Q: How can a small helical binder grip a surface where tyrosine rings, a proline and exposed backbone lie among charges of both signs? That is the problem posed by this site on PadR, a PadR family transcriptional regulator from Bacillota.

The target is: MNKNYERQLKKGVFEILVLQLLIKEEKYGYQLINELKDKSDGVFTLKEGTLYPILYRLEDDGLVVSRWSIPSGKEVSRKYYAITDEGRATLEALKILWNGFSDKVIEILHE

The starting 68-residue minibinder is: DAAARALFRRLLRAARDFDTFDDFMEWLDDDADGLTSDDDRRALLIVLEEGKYMDEFYRYFRRKAAPR

Modelled complex:
């Protein structure tokens, strides 16, 4: 299968998934990559080049905020992302929209 | 470290060839021009992980896209 079609099919859903992963706690970039890979059994494999543009866009839109961790011992400072109240509201709206889209797509594909 | 700073400068020069942050980052994922040595790979992880370098790339493209 042409990888470009697969990439386009996944386009847009990564933002919803990134917001969902931030619901319970703040996370840094590699946490998001690893958790998504594990939760999707490898179906959704984010690379840094896909993740960071998403994170910057989400922050510019006010859906997440970032902070630097305090360095401790041998650990370097990491940039953590946290979902905002606006991000939570947007995520809920996007879930409803996605579920509706998915239901209709499935109906058409089974015709 | 010094290797990460050197790689950052090389990548920042390469960024001049891209119109958008997204395009640059996609290139970095797929084929960052010969980054196959252990030193380059370690330096790339530092560049990607620490966020300070990534903020600089993003700022560069923001300035490039900004109205005059």
């Amino acid at each position: 299968m042409n990888k470009n079609y697969e990439r386009q099919l996944k386009k847009g859903v990564f933002e919803i998934l990134v917001l969902q992963l931030l619901i319970k706690e703040e996370k840094y970039g590699y946490q998001l990559i690893n958790e998504l890979k594990d939760k999707s059994d490898g179906v959704f494999t984010l690379k840094e080049g896909t993740l960071y543009p998403i994170l910057y866009r989400l922050e510019d839109d006010g859906l997440v905020v970032s902070r630097w961790s305090i360095p401790s011992g041998k650990e370097v400072s990491r940039k953590y992302y946290a979902i905002t109240d606006e991000g939570r509201a947007t995520l809920e709206a996007l879930k409803i929209l996605w579920n509706g889209f998915s239901d209709k797509v499935i109906e058409i594909l089974h015709e | 470290d010094a290797a990460a700073r050197a790689l950052f400068r090389r990548l920042l020069r390469a960024a001049r060839d891209f119109d958008t942050f997204d395009d640059f980052m996609e290139w970095l994922d797929d084929d960052a021009d010969g980054l196959t040595s252990d030193d380059d790979r370690r330096a790339l992880l530092i560049v990607l992980e620490e966020g300070k370098y990534m903020d600089e790339f993003y700022r560069y493209f923001r300035r490039k896209a900004a109205p005059r």

A: It has to combine nonpolar packing with well-placed polar groups. Every structure here, and every gain, loss or tie, is a computed estimate rather than a measurement. Each mutant is built on and compared with the incumbent, the best design so far.

Q: Binder F21, in helix 2, rests against target P53 and Y56. I claim F21L is a better binder. Agree or disagree?

A: Disagree; it is predicted to bind worse. No reliable pose emerges, but leucine may cover those rings less well than a flat phenyl group.

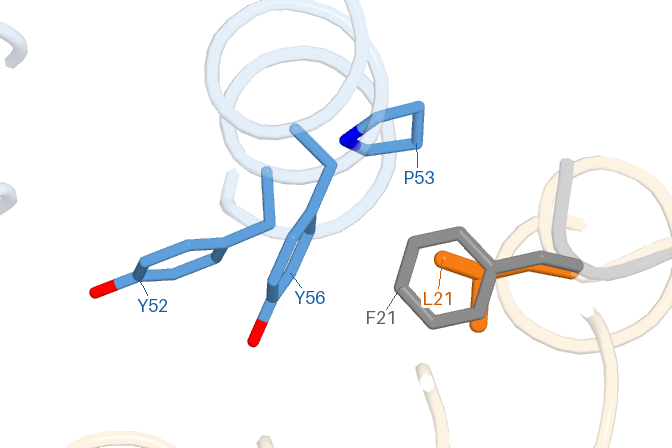
F21L is overlaid on the incumbent's pose, with the old side chain gray, the new one orange and target Y52, P53 and Y56 blue. Each close-up shows one of several predicted models, with close polar atoms joined by dashes; the discussion ignores those that don't recur across predictions.

Q: Binder D29, in helix 2, touches target K47 and G49 and hydrogen-bonds to the G49 and T50 backbone. Binder Y58, in helix 4, touches target Y56 and hydrogen-bonds to D60. Is binding diminished with D29E plus Y58F?

A: Yes, predicted binding is diminished, and the pose is uncertain. A longer acid may overshoot the backbone, and phenylalanine lacks the bonding hydroxyl; either could be responsible.

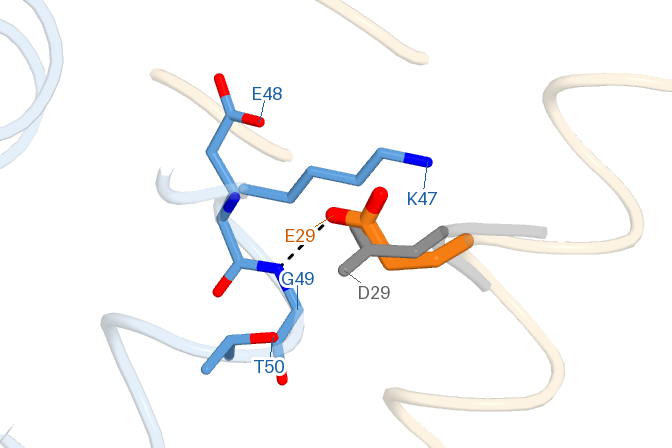
D29E is shown with target K47, E48, G49 and T50.

Q: Binder E49, in helix 3, only grazes target Y30. Would E49S be an upgrade, paired with F21M at the contact with target P53 and Y56?

A: No, a predicted downgrade. Without a dependable pose, the loss of the binder's ring is only one suspect.

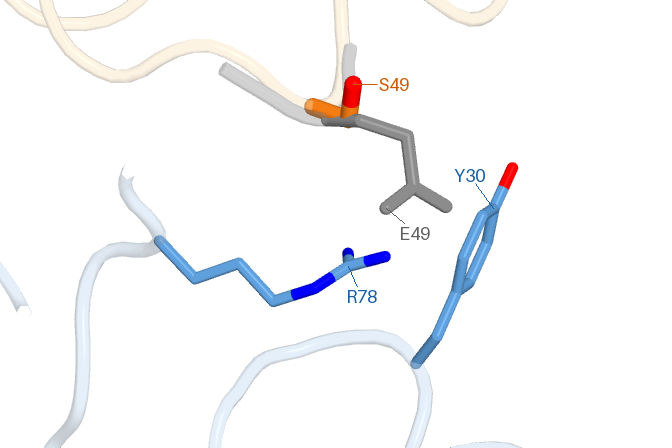
E49S is overlaid on the incumbent's pose beside target Y30 and R78.

Q: Suppose Y58I alone replaces the tyrosine that meets target Y56 and D60. What happens?

A: Binding is expected to weaken. The geometry is unresolved, but isoleucine offers neither ring nor hydroxyl, which probably matters.

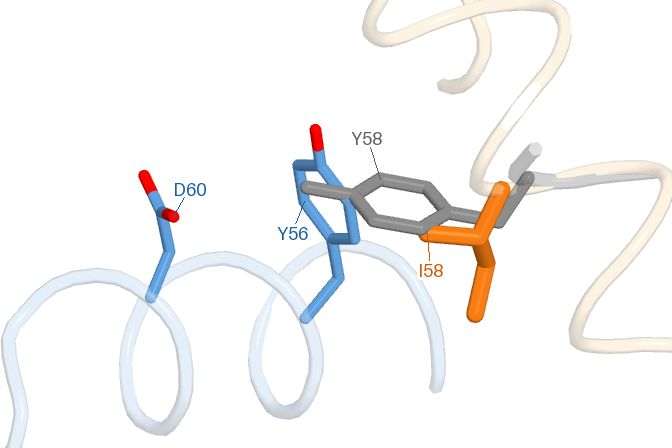
Y58I is shown with target Y56 and D60.

Q: Binder L45, in helix 3, has no lasting target contact, while D55, in helix 4, hydrogen-bonds to target Y56 and forms a salt bridge with K79. Does L45N plus D55W reduce affinity?

A: Yes, it reduces predicted affinity, leaving no clear pose. Tryptophan cannot keep the salt bridge, though asparagine might also unsettle helix 3.

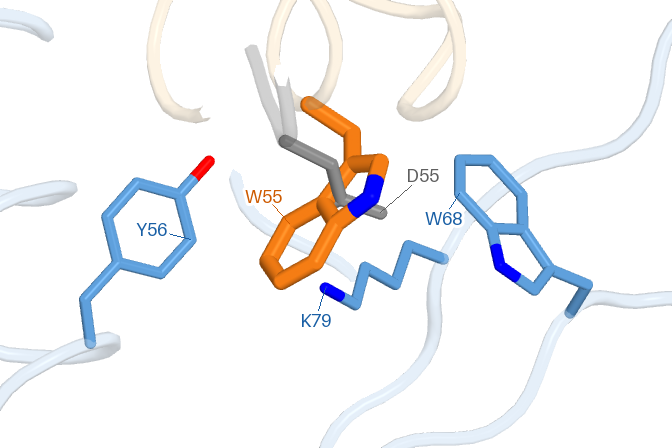
D55W is shown with target Y56, W68 and K79.

Q: Binder M25, in helix 2, lies on target G49 and P53, a turn from the binder's backbone-gripping D29. I claim M25R plus D29W beats the incumbent. Agreed?

A: No; it is predicted to bind far worse. No trustworthy pose results, but both bulky replacements may fit poorly so close to the target's backbone.

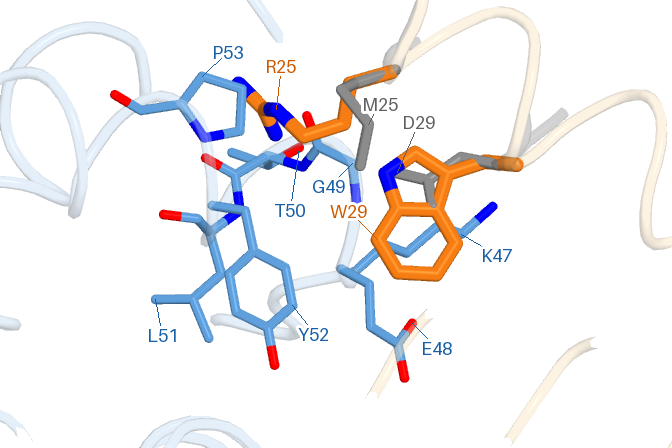
D29W and M25R are overlaid on the incumbent's pose beside target K47 through P53.

Q: Is binding diminished when E49M replaces the glutamate that brushes target Y30?

A: No, modelled binding is about equal. Methionine leans on target Y52 without evident benefit, so the starting design stays.

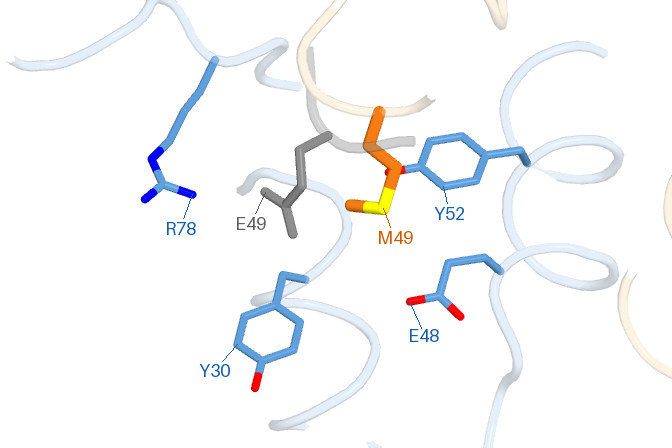
E49M is shown with target Y30, E48, Y52 and R78.

Q: Binder E50, in a loop, skims target V76. Would E50D be an upgrade?

A: More of a wash, by prediction, and it is not kept. The shorter acid makes no persistent contact, but there seems little to lose.

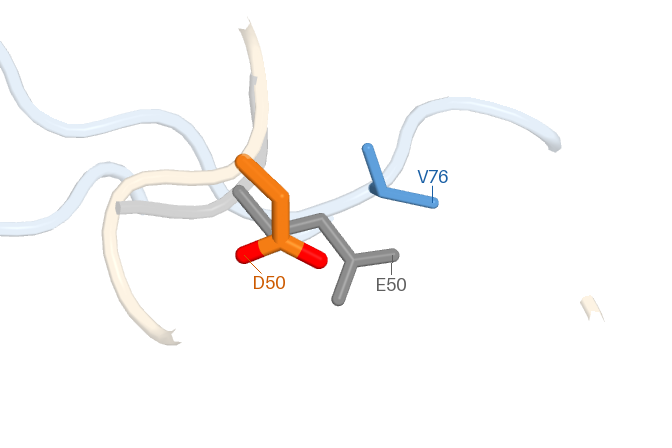
E50D is shown with target V76.

Q: What happens if M25F replaces the methionine over target G49 and P53?

A: Binding is expected to weaken. The pose is uncertain, though a rigid ring may follow this surface less well than flexible methionine.

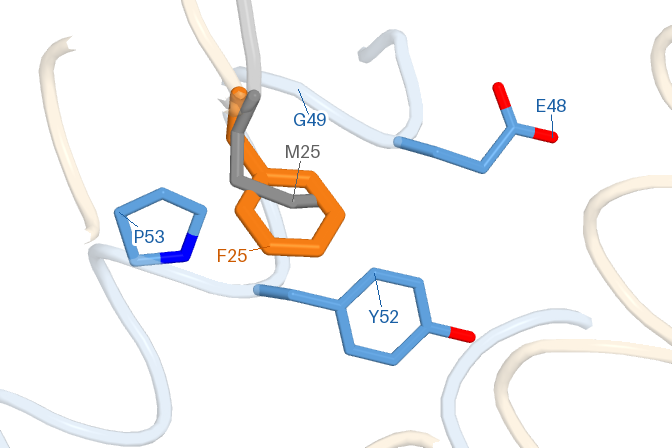
M25F is shown with target E48, G49, Y52 and P53.

Q: Binder K52, in the loop, lies against target W68. Does K52G reduce affinity?

A: No, it raises predicted affinity, and this mutant becomes the incumbent. Glycine hardly reaches target W68, but binder E49 now hydrogen-bonds to target Y52 and the Y30 backbone, and binder E50 settles on target V76. Glycine's backbone freedom may let the loop seat better.

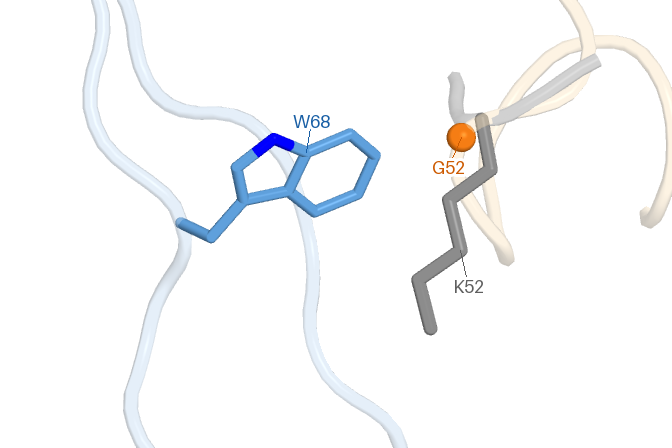
K52G is shown with target W68.

Q: F21W enlarges the ring on target P53 and Y56. I claim it beats the new incumbent. Agree or disagree?

A: Disagree; computed binding is worse. Tryptophan touches both and also target Y52, but binder D22 leaves target P53, and binder M54 loses its backbone hydrogen bond to target Y56. The extra bulk probably displaces its neighbours.

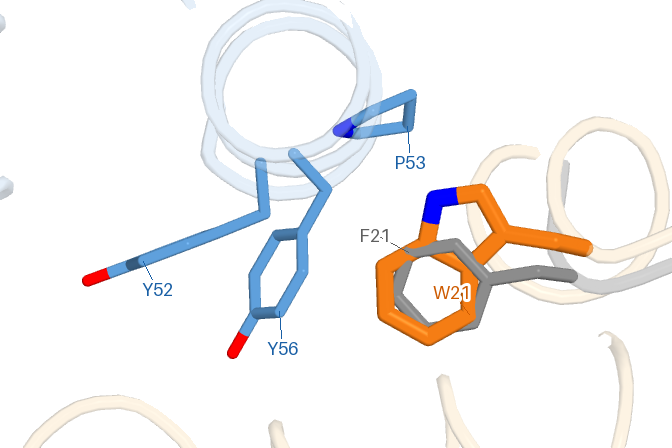
F21W is shown with target Y52, P53 and Y56.

Q: In helix 3, binder L48 touches target E48, while binder E49 bonds to target Y30 and Y52. Is binding diminished with L48F plus E49H?

A: No, predicted binding is greatly enhanced, and both changes carry forward. Binder F48 still touches target E48, and its backbone hydrogen-bonds to target Y52. Binder H49 nestles against target Y30, E48 and Y52, hydrogen-bonding to E48 and Y52, although binder M25 slips off that tyrosine. Replacing an acid near target E48 with a polar ring plausibly helps, but neither change is isolated.

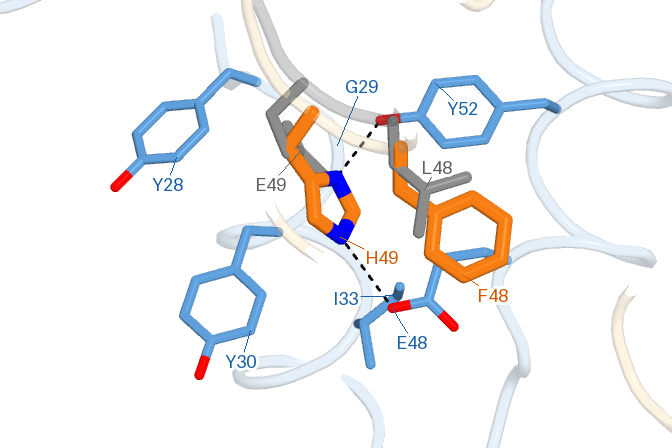
E49H and L48F are shown with target Y28, G29, Y30, I33, E48 and Y52.

Q: Binder M54, in helix 4, touches target Y52 and bonds through its backbone to Y56. Would M54V be an upgrade, with F48H replacing the ring on target E48?

A: No, a large predicted downgrade. Binder H48 holds no stable contact, and V54 touches target Y52 and Y56 without the hydrogen bond. Binder H49 loses target E48. Target K47 gains a bond to binder D29, but loses its salt bridge to binder D33 and sits near the like-charged binder R41. Either change might shift the interface.

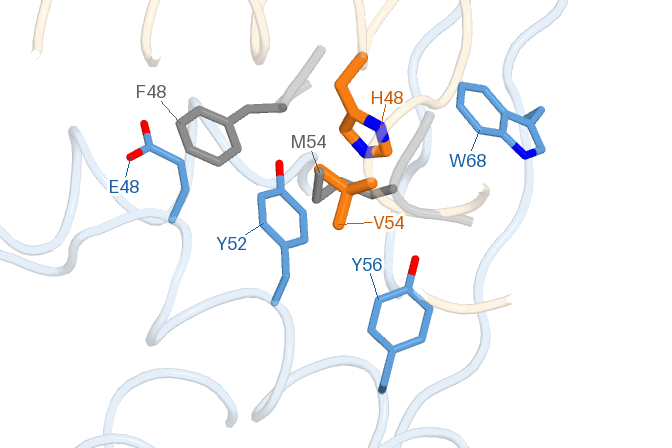
M54V and F48H are shown with target E48, Y52, Y56 and W68.

Q: Binder D31, in helix 2, has no regular target partner, while F48 meets target E48 and Y52. What would D31F plus F48Y do?

A: Binding is expected to improve, making this the incumbent. Binder F31 stays off the target and Y48 keeps the same contacts, so neither directly explains the gain. Binder M25 regains target Y52 and binder H49 reaches target Y28 and G29, suggesting a subtle reseating.

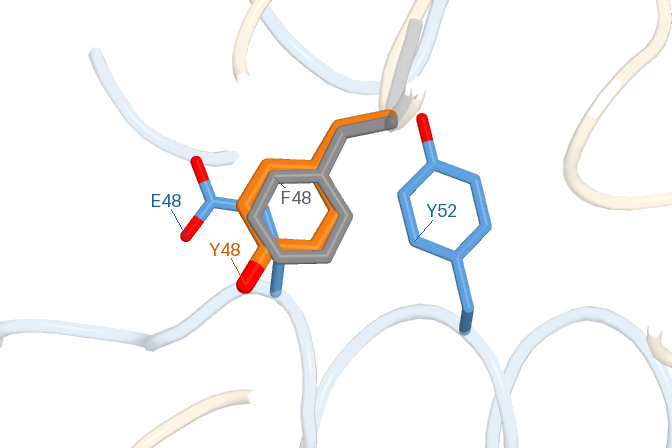
F48Y is shown with target E48 and Y52.

Q: Binder F21 now covers target Y52, P53 and Y56. Binder H49 touches target Y28, G29, Y30, E48 and Y52, bonding to E48, Y52 and the Y30 backbone. Does F21M plus H49F reduce affinity?

A: Yes, predicted affinity falls sharply. Methionine keeps only target Y56. Phenylalanine packs widely, even reaching target I33, but makes no hydrogen bonds, and binder G51 loses its backbone bond to target S77. Thinner packing and lost bonds may both contribute.

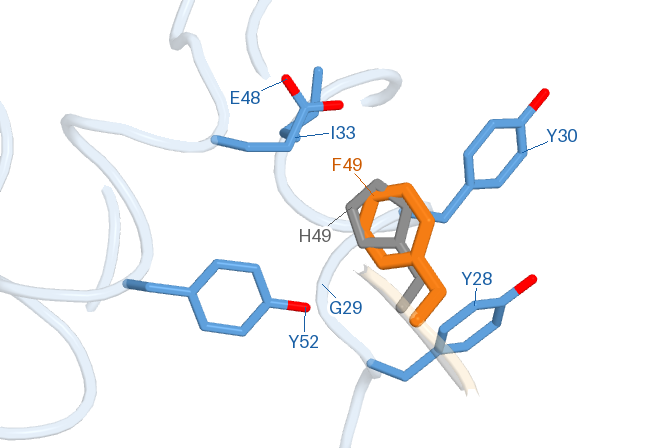
H49F is shown with target Y28, G29, Y30, I33, E48 and Y52.

Q: Take F21W, over target Y52, P53 and Y56, with D55I, replacing the acid that holds target Y56 and K79. I claim that binds better. Agreed?

A: No; modelled binding is far worse, with no credible pose. F21W is already unfavourable alone in an earlier incumbent, and removing the salt bridge probably adds to the cost.

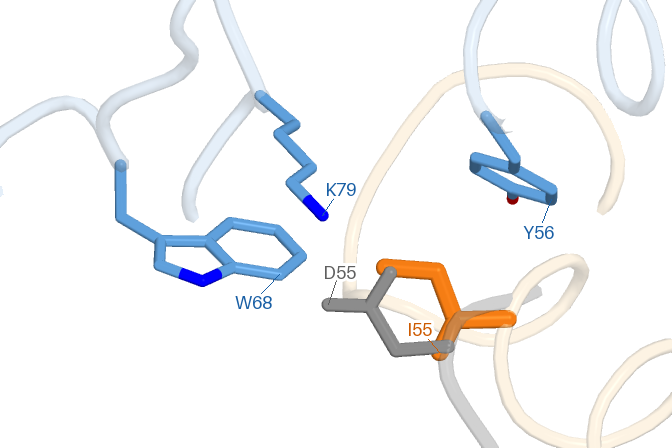
D55I is shown with target Y56, W68 and K79.

Q: Binder M25 covers target G49, Y52 and P53, and binder H49 packs and bonds around target Y30, E48 and Y52. Is binding diminished with M25N plus H49N?

A: Yes, predicted binding is diminished. Binder N25 loses target Y52. Binder N49 still bonds to target Y30 and Y52, but gives up the packing and the E48 bond. The binder's loop loses its links to target S77 and R78, though binder D22 pairs with target R57. The small amides probably fill these spaces less well.

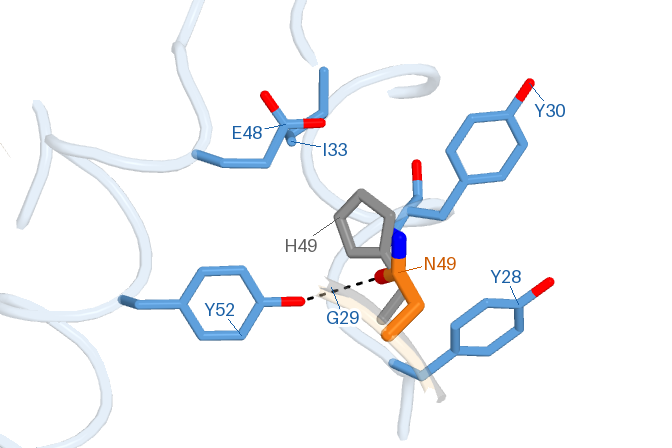
H49N is shown with target Y28, G29, Y30, I33, E48 and Y52.

Q: Which design comes out best overall?

A: The one carrying D31F, L48Y, E49H and K52G. It is predicted to bind far better than the start, with a confidently modelled interface.

Its sequence is: DAAARALFRRLLRAARDFDTFDDFMEWLDDFADGLTSDDDRRALLIVYHEGGYMDEFYRYFRRKAAPR

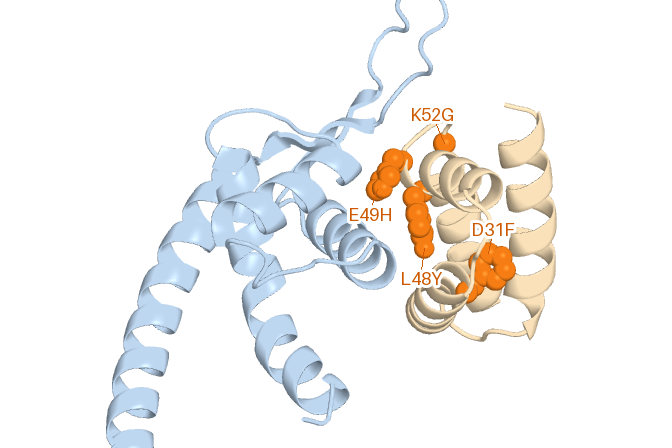
The whole final complex shows the target pale blue and the binder pale orange, with side chains that differ from the start as orange spheres.

Q: What does this target want from a binder?

A: The predictions favour nonpolar cover for target Y52, P53 and Y56, supplied by binder F21, M25 and M54. Fit matters: leucine and tryptophan both do worse at 21, as does phenylalanine at 25.

Around that patch, they favour keeping polar partners: binder D29 for the target backbone at G49, binder Y58 for target D60, and the binder acids D33, E50 and D55 for target K47, R78 and K79 respectively.

In the binder's helix 3 and loop, they favour tyrosine or phenylalanine at 48, a histidine that both packs and hydrogen-bonds at 49, and glycine at 52. The preferences at 48 and 49 rest on paired changes, and F31's contribution is unknown. They disfavour isoleucine at 58 and, again from paired changes only, larger residues at 29 and nonpolar ones at 55.